User: The target is histidinol-phosphate transaminase from Bacteria.
Target sequence: MGGAAAFEDREHFETTRNKVIESREVLVEQLQGKGFEVLPSAANFIFARHPQHDAAALAAKLREQGVIVRHFKQQRIAQFLRISIGTPEQHQALLEGLSDI
Starting binder sequence: SIKKKIYSKLKSVKDEGKRKEYLKIASRTFSKIPEEEYGAAEVAFNILEETGDAEAAEAILEIIIKENQ

Folding the sequences together gives this model.
Amino acid sequence: MGGAAAFEDREHFETTRNKVIESREVLVEQLQGKGFEVLPSAANFIFARHPQHDAAALAAKLREQGVIVRHFKQQRIAQFLRISIGTPEQHQALLEGLSDI
Amino acid sequence: SIKKKIYSKLKSVKDEGKRKEYLKIASRTFSKIPEEEYGAAEVAFNILEETGDAEAAEAILEIIIKENQ
């Protein structure tokens, strides 16, 4: 089952418009499409967790690919990643690091 | 103590309106969670102080509160 059609449609109008509108909104939508729970935020970062993937393991995998995200030691929030909002290129690198989800 | 550190930091917020708001959030939070969760709450209050993003900070605090019920 191909669940990535919207992301893979490079000619699709939405990719161009998202680049103009809000890189955070695009990133949040892509993470939600991969099954992440994303907390509301107006700051330069977001908090996201995935019910089927361990945050520390994701952070370590992403770090090996040059993508730095933070996670927490405190048990109640340990599965949340803190992801800085950056450039579209940085967001693409993050999403590529999560391509097997 | 973590609670005293949080209050000390929030009391030093220069904007009076924000300072009052943050102290109210802290008081309500500490009334709803056990002491062992204060370290997790500190994460949210650091976010609040660093960014002023009460929505993000309260979302984290809500997770902590709900997971203790």
The structures and the verdicts on binding discussed here are all computed; none comes from a measured affinity. Call the best design so far the parent sequence. Would you be able to tell me whether the first variant, Gly39 to Leu with Ile47 to Asp, damages the interface between this binder and the target?

Reply: Yes, binding is predicted to suffer, and the parent sequence stays as it is. In the parent, Ile47 on the binder's third helix packs against the target's Phe45 and Phe47, while Gly39 makes only slight contact with the target's Gln74. The variant has no reliable modelled pose, so its new contacts can't be read. A likely reason is that Asp47 puts a charge against two aromatic rings, though Leu39 may contribute.

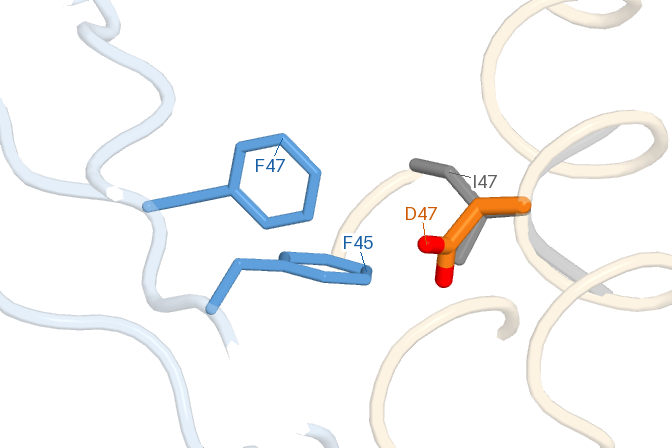
Ile47 to Asp, with the old side chain gray, the new one orange, and the target's Phe45 and Phe47 blue. The close-ups each come from a single predicted structure, whose polar contacts are dashed; the text follows the consensus of the predictions, so the two can differ.

User: How does Glu37 to Asp, on the same helix, look for binding?

Reply: Very promising: predicted binding improves by a large margin, so Asp37 joins the parent sequence. Glu37 packs on the target's Arg76 and forms a salt bridge with it. Asp37 does both as well, with the same negative charge on a shorter side chain. The contacts show why the swap is tolerated, but not why the gain is so large.

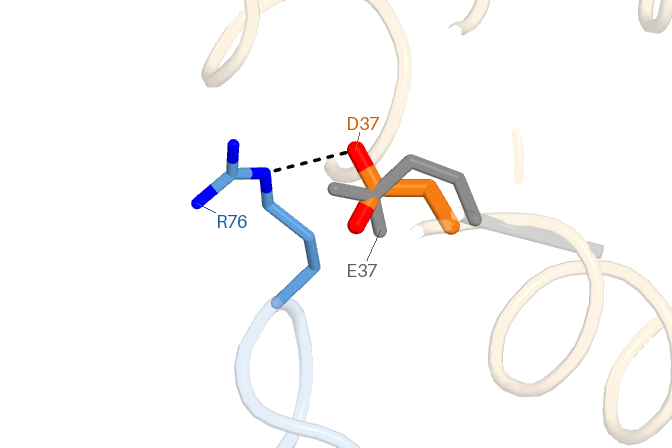
Glu37 to Asp beside the target's Arg76.

User: Is the effect of Glu55 to Gln plus Ile63 to Leu on affinity positive, negative, or null?

Reply: Null, as far as the prediction can tell, so neither swap is carried forward. Both residues sit on the binder's fourth helix. Position 55 packs on the target's Pro40 before and after, and position 63 keeps its packing on Phe80. Leu is as greasy as Ile, and Gln is close to Glu in size, which probably explains the steadiness. Small shifts elsewhere, such as Ala40 losing its contact with the target's Gln74, leave the verdict unchanged.

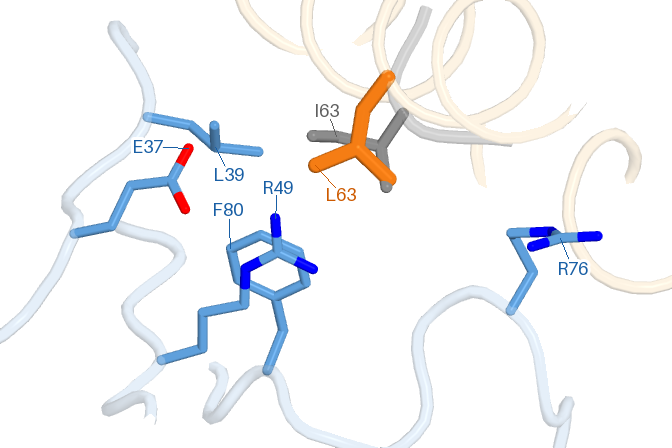
Ile63 to Leu, with the target's Leu39, Arg49 and Phe80 among the residues nearby.

User: Give a verdict on Ile64 to Phe, also on the fourth helix: tighter, looser, or same binding?

Reply: Much looser, by prediction, and Ile64 stays. It packs on the target's Arg76 and Ile77. With Phe64, the model finds no placement worth trusting, so there are no new contacts to compare. Phe is bulkier than Ile, and the space here may be too small for it.

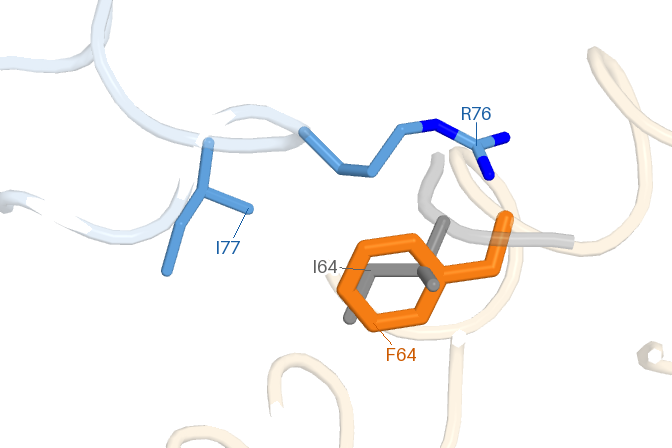
Ile64 to Phe near the target's Arg76 and Ile77.

User: Does Val13 to Ile together with Ala56 to Gln weaken or strengthen binding to the target?

Reply: It strengthens it, according to the prediction, and both swaps enter the parent sequence. Position 13 lies in a loop and has no steady contact with the target in either form. On the fourth helix, Ala56 only packs on the target's Ser41. Gln56 keeps that contact, adds a hydrogen bond to Ser41 and reaches Phe45. The new polar contact is a plausible source of the gain, but this variant can't separate the two swaps.

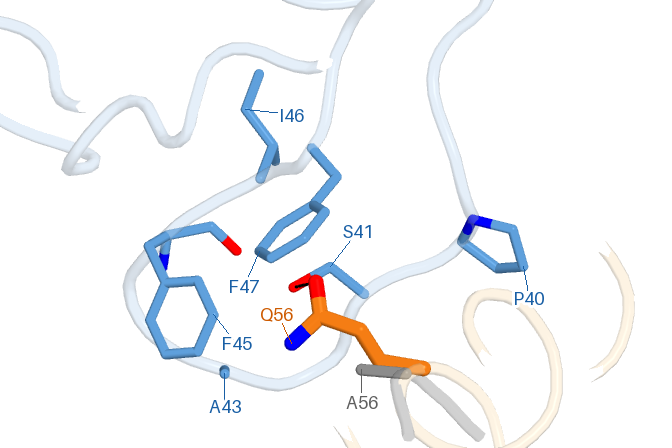
Ala56 to Gln near the target's Ser41 and Phe45.

User: For the variant with Glu36 to Ile and Glu67 to Leu, indicate the direction of any change in binding to the target.

Reply: Sharply downward: predicted binding deteriorates, and both Glu residues stay. Glu67, near the end of the fourth helix, forms a salt bridge with the target's Arg49. Leu67 packs on Arg76 instead, and having no charge, it can't replace that bridge. Glu36 touches Arg76 only lightly, and Ile36 has no steady contact. Losing the salt bridge is the likelier cause, though the swaps were made together.

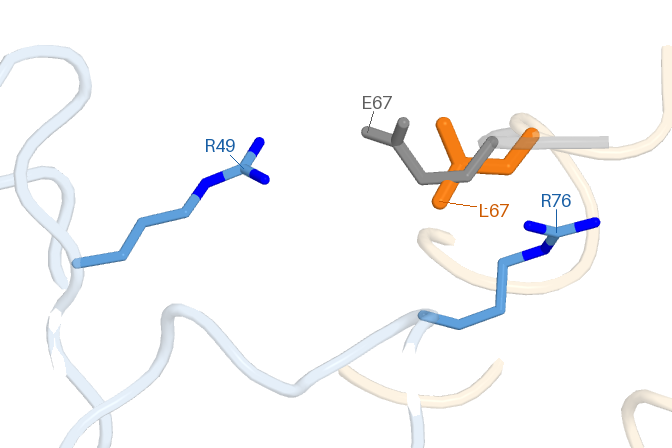
Glu67 to Leu, with the target's Arg49 and Arg76.

User: Would you be able to tell me whether Ala59 to Tyr with Ile60 to Phe damages the interface?

Reply: Yes, binding is expected to suffer badly, and the parent sequence is unchanged. Ala59 packs on the target's Leu39 and Pro40, but Tyr59 keeps only Pro40. Ile60 packs on Phe47, and Phe60 spreads further, onto Phe72, Ile77 and Phe80. Meanwhile the binder's Asp53 loses its contacts with Ala42. Perhaps the added bulk disturbs neighboring contacts; greater aromatic reach clearly doesn't rescue the prediction.

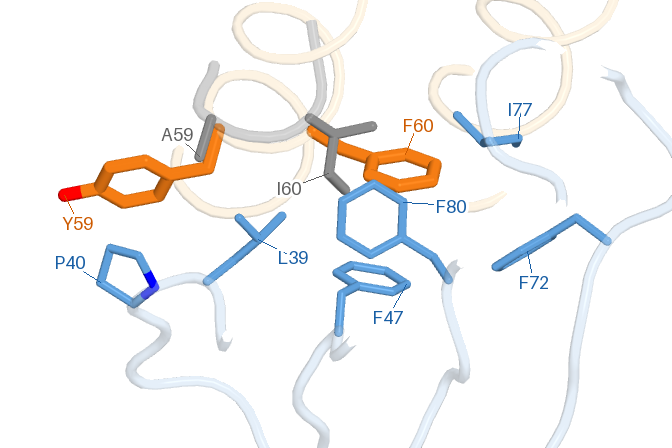
Ala59 to Tyr and Ile60 to Phe, with the target's Leu39, Pro40, Phe47 and Phe72 among the residues drawn.

User: How does Ala59 to Val with Ile64 to Asp look for binding?

Reply: Poor; predicted binding deteriorates greatly, so neither swap is kept. In the parent, Ala59 packs on the target's Leu39 and Pro40, and Ile64 on Arg76 and Ile77. The variant can't be placed with any certainty. Asp64 would swap a greasy side chain for a charged one beside Ile77, which is a reasonable suspect, but Val59 can't be cleared.

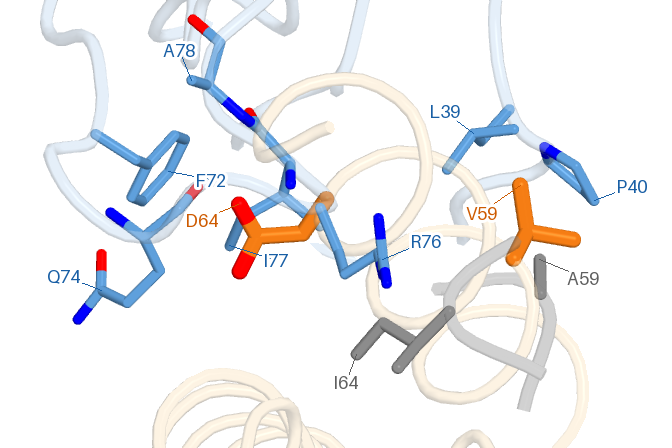
Ala59 to Val and Ile64 to Asp, with the target's Leu39, Pro40, Arg76 and Ile77 among the residues drawn.

User: Is the effect of Glu55 to Met plus Gln56 to Tyr on affinity positive, negative, or null?

Reply: Strongly negative, by prediction, and Glu55 and Gln56 remain. Met55 loses the packing that Glu55 has on the target's Pro40. Tyr56 still packs on Ser41 and Phe45, adds Pro40, and hydrogen-bonds to the backbone of Phe47, but it gives up Gln56's hydrogen bond to Ser41. The binder's Asp53 also loses its hydrogen bonds to the backbone of Ala42 and Ala43. Those lost polar contacts may outweigh the new ones.

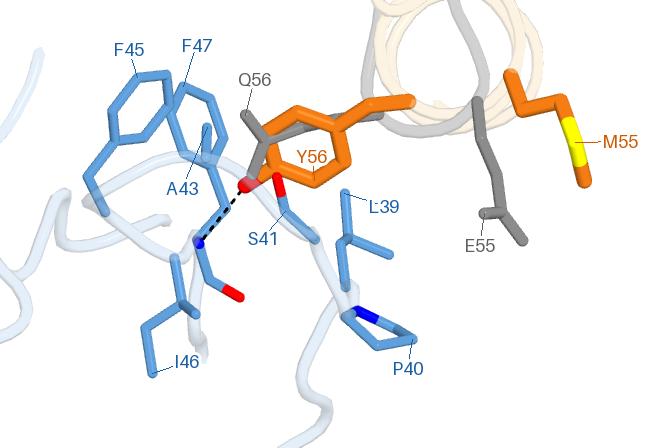
Glu55 to Met and Gln56 to Tyr, with the target's Pro40, Ser41, Phe45 and Phe47 among the residues drawn.

User: Give a verdict on Glu21 to Lys, on the second helix: tighter, looser, or same binding?

Reply: About the same, by prediction, so the parent sequence keeps Glu21. Neither side chain has a steady contact with the target. The swap reverses a charge, but away from the interface that seems to matter little.

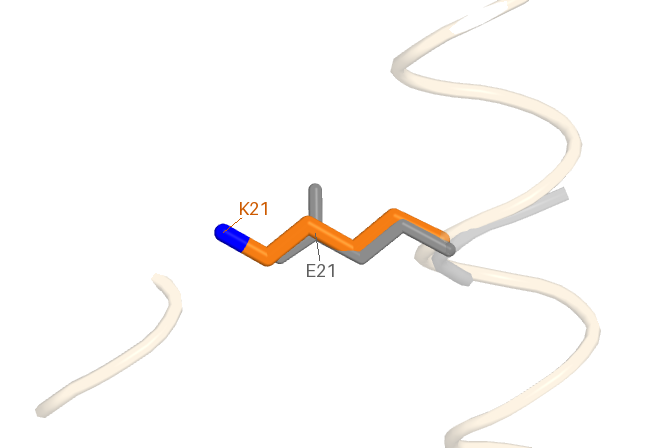
Glu21 to Lys, with no target residue close enough to be drawn.

User: Does Glu36 to Met with Gln56 to Leu weaken or strengthen binding to the target?

Reply: It weakens it severely in the prediction, and neither swap is adopted. Gln56 has its hydrogen bond to the target's Ser41 and packs on Ser41 and Phe45; Glu36 only grazes Arg76. No dependable pose emerges for the variant. Leu56 can't form a side-chain hydrogen bond, which probably hurts, although Met36 changes at the same time.

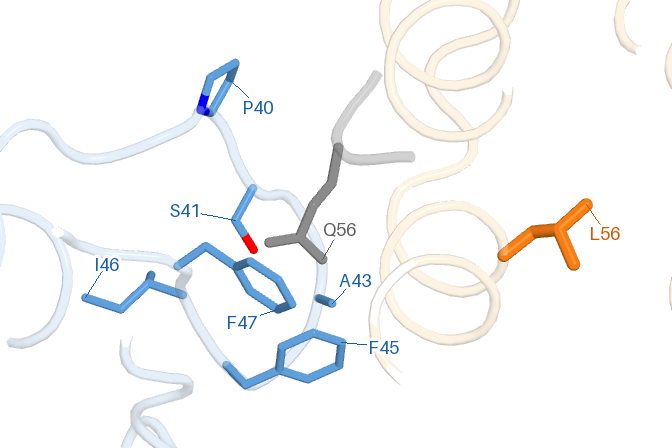
Gln56 to Leu near the target's Ser41 and Phe45.

User: For Val43 to Trp with Gln56 to Lys, indicate the direction of any change in binding to the target.

Reply: Steeply downward: binding is predicted to deteriorate, and Val43 and Gln56 stay. Val43, on the third helix, packs on the target's Phe72 and Ile77, while Gln56 bonds to Ser41. The modelled pose is too uncertain to show what replaces those contacts. Trp is far larger than Val and may not fit, but Lys56 could share the blame.

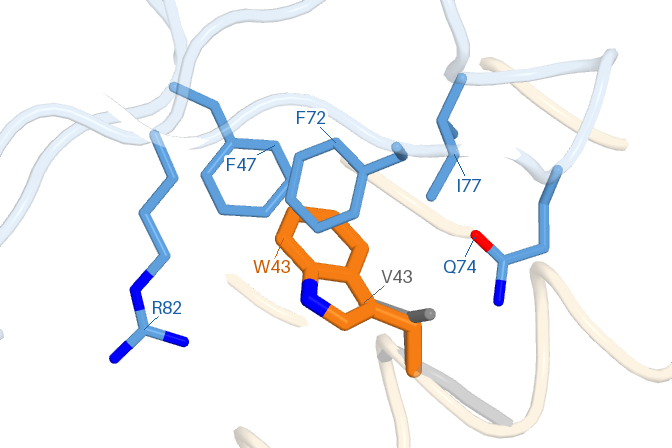
Val43 to Trp, with the target's Phe72 and Ile77 among the residues drawn.

User: Would you be able to tell me whether Val43 to Phe, on its own, damages the interface?

Reply: Yes, predicted binding suffers heavily, so Val43 is retained. Phe43 keeps the packing on the target's Phe72 and Ile77 and adds Phe47. The binder's Gln56 and Ile60 pick up contacts too. The contact list therefore looks richer, not poorer, and doesn't explain the loss. Strain from the larger ring is possible, but contacts alone can't show it.

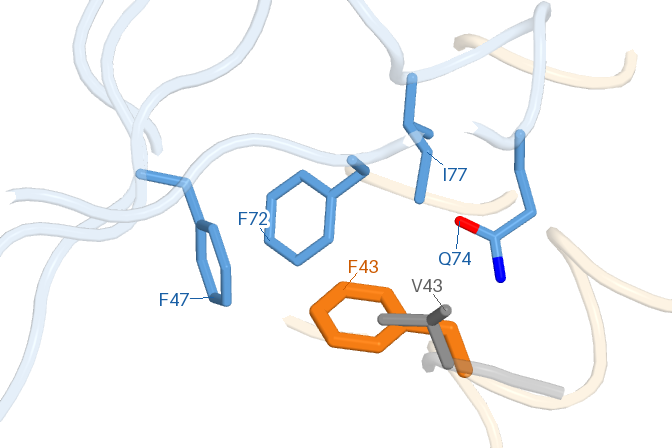
Val43 to Phe near the target's Phe47, Phe72 and Ile77.

User: How does Ala40 to Asn with Ile64 to Val look for binding?

Reply: Poor; binding is predicted to deteriorate greatly, and the parent sequence stands. Ala40, on the third helix, packs on the target's Gln74 and Ile77, and Ile64 packs on Arg76 and Ile77. The variant's pose can't be relied on. Asn40 is larger and more polar beside Ile77, while Val64 is smaller than Ile and fills less space. Either could contribute.

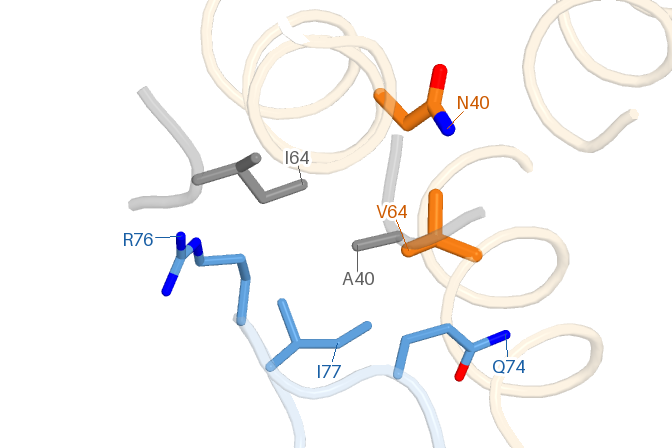
Ala40 to Asn and Ile64 to Val near the target's Gln74, Arg76 and Ile77.

User: Is the effect of Gln56 to Phe alone on affinity positive, negative, or null?

Reply: Strongly negative, by prediction, so Gln56 stays. This time no other swap shares the blame. Gln56 combines a hydrogen bond to the target's Ser41 with packing on Ser41 and Phe45. The model gives no trustworthy pose for Phe56, but its side chain can't form that hydrogen bond, a likely part of the loss.

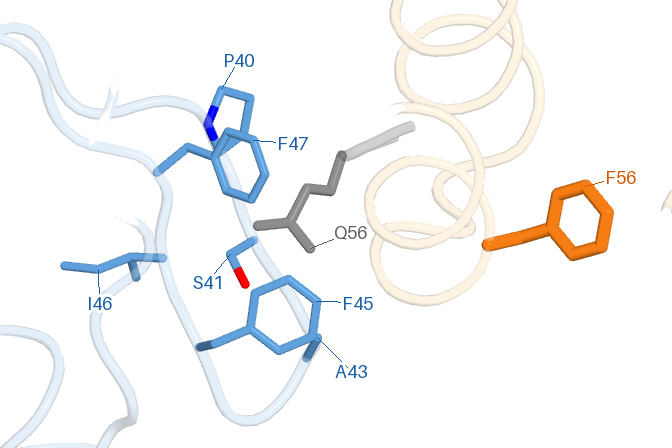
Gln56 to Phe near the target's Ser41 and Phe45.

User: Give a verdict on Asp53 to Glu with Ile63 to Pro: tighter, looser, or same binding?

Reply: Much looser, by prediction, and neither swap is carried forward. Asp53, in the loop before the fourth helix, hydrogen-bonds to the backbone of the target's Ala42 and Ala43. Ile63 packs on Leu39 and Phe80. No firm pose is available for the variant. Pro tends to disrupt helices, so Pro63 is a strong suspect; the effect of the longer Glu53 can't be separated from it.

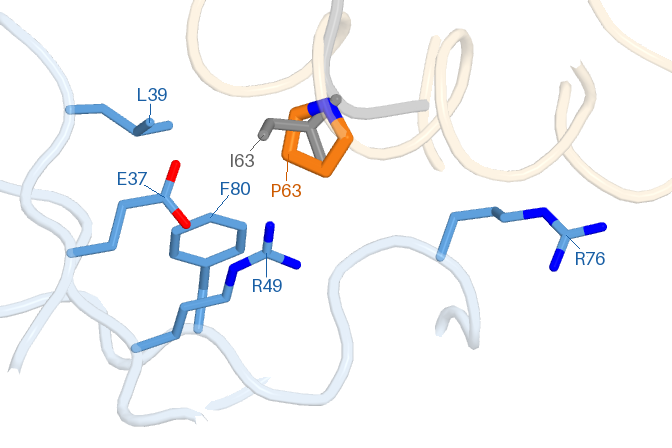
Ile63 to Pro, with the target's Leu39 and Phe80 among the residues drawn.

User: Does Lys5 to Glu with Ser27 to Asp weaken or strengthen binding to the target?

Reply: It strengthens it, by prediction, and both swaps join the parent sequence. Position 5 is on the first helix and position 27 on the second. Neither has a steady contact with the target before or after. Both swaps make the binder more negative, but the contacts don't explain the gain or say which swap matters.

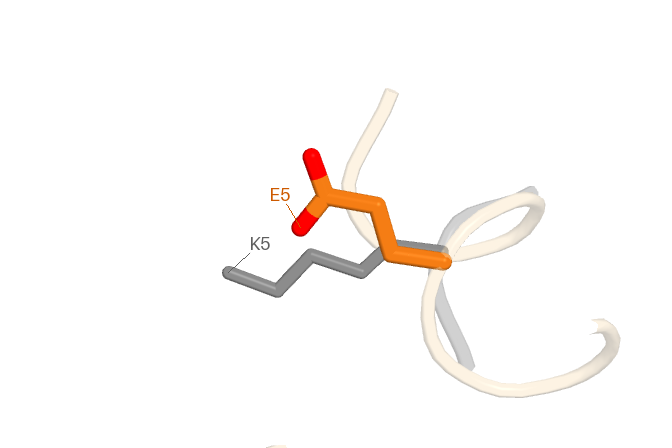
Lys5 to Glu, with no target residue close enough to be drawn.

User: For Gln56 to Ala in this updated parent, indicate the direction of any change in binding to the target.

Reply: Sharply downward: binding is predicted to deteriorate, and Gln56 stays. Here Gln56 packs on the target's Pro40, Ser41 and Phe45, and hydrogen-bonds to Ser41 and to the backbone of Phe45. Ala56 keeps only the packing on Ser41. The binder's Asp53 gains a hydrogen bond to Ser41, without making up the predicted loss. As the only swap made, this ties the loss to Gln56, probably through its polar contacts and reach.

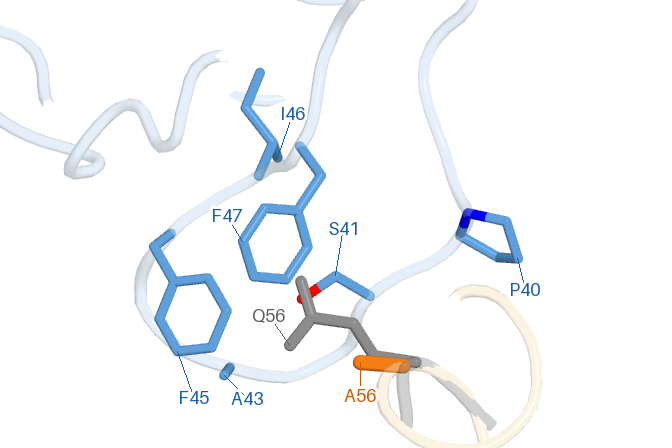
Gln56 to Ala, with the target's Pro40, Ser41 and Phe45 among the residues drawn.

User: Would you be able to tell me whether Val43 to Phe damages the interface in this updated parent?

Reply: Yes, binding is again predicted to suffer badly, and Val43 stays. Phe43 holds the target's Phe72 and Ile77 and adds Phe47, as it did in the earlier parent. This time the binder's Ala40 loses Ile77 and Gln56 loses Pro40. The larger ring may be pushing its neighbors out of place.

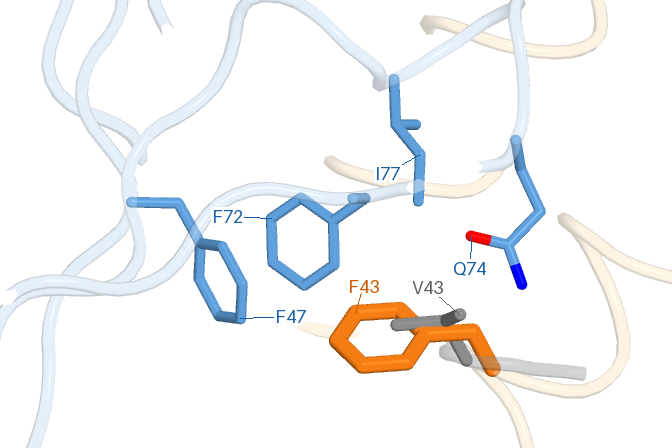
Val43 to Phe near the target's Phe47, Phe72 and Ile77.

User: Which design is the overall best?

Reply: The parent sequence as it now stands, with Glu5, Ile13, Asp27, Asp37 and Gln56. It is predicted to bind far better than the starting design, though whether it really binds is unknown.
Final binder sequence: SIKKEIYSKLKSIKDEGKRKEYLKIADRTFSKIPEEDYGAAEVAFNILEETGDAEQAEAILEIIIKENQ

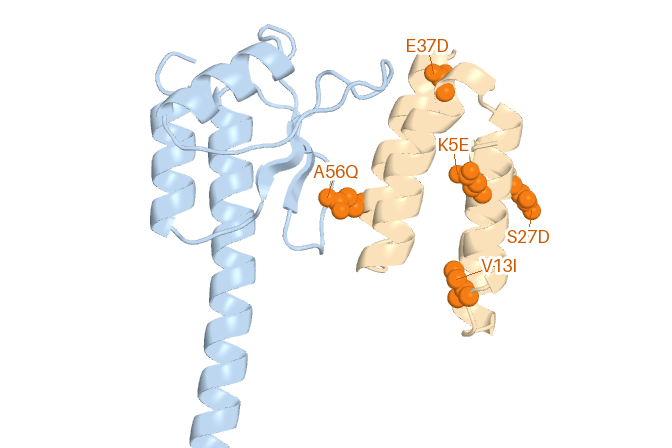
The whole complex, with the target pale blue, the binder pale orange, and the side chains that differ from the start shown as orange spheres.

User: What does this target want from a binder?

Reply: The predictions favor a greasy center with charged and polar contacts around it. On the third helix, Val43 and Ile47 cover the target's Phe45, Phe47, Phe72 and Ile77, and small Ala40 sits beside Gln74 and Ile77. At position 43, a medium-sized side chain is favored: Phe fails twice by itself. At 47, a greasy residue looks best, since Asp does badly, though in a paired variant.

On the fourth helix, Ile60, Ile63 and Ile64 continue the greasy surface. Ile64 is the least forgiving, with Phe failing alone and Asp and Val failing in pairs. Position 63 appears to accept Leu, but Pro is best avoided. Ala59 seems to favor staying small, with its evidence also coming from pairs.

Around this center, an acid at 37 pairs with the target's Arg76, with Asp favored over Glu. Glu67 pairs with Arg49 and is worth keeping. Asp53 holds the backbone of Ala42 and Ala43. Gln56 is the clearest polar need: Ala and Phe each fail alone, and Leu, Lys and Tyr fail in company.

Avoid adding bulk just to gain contacts, because several larger side chains touch more of the target and are still predicted to bind much worse. Positions far from the interface can matter too, as 5 and 27 suggest, but the contacts offer no rule for choosing those swaps.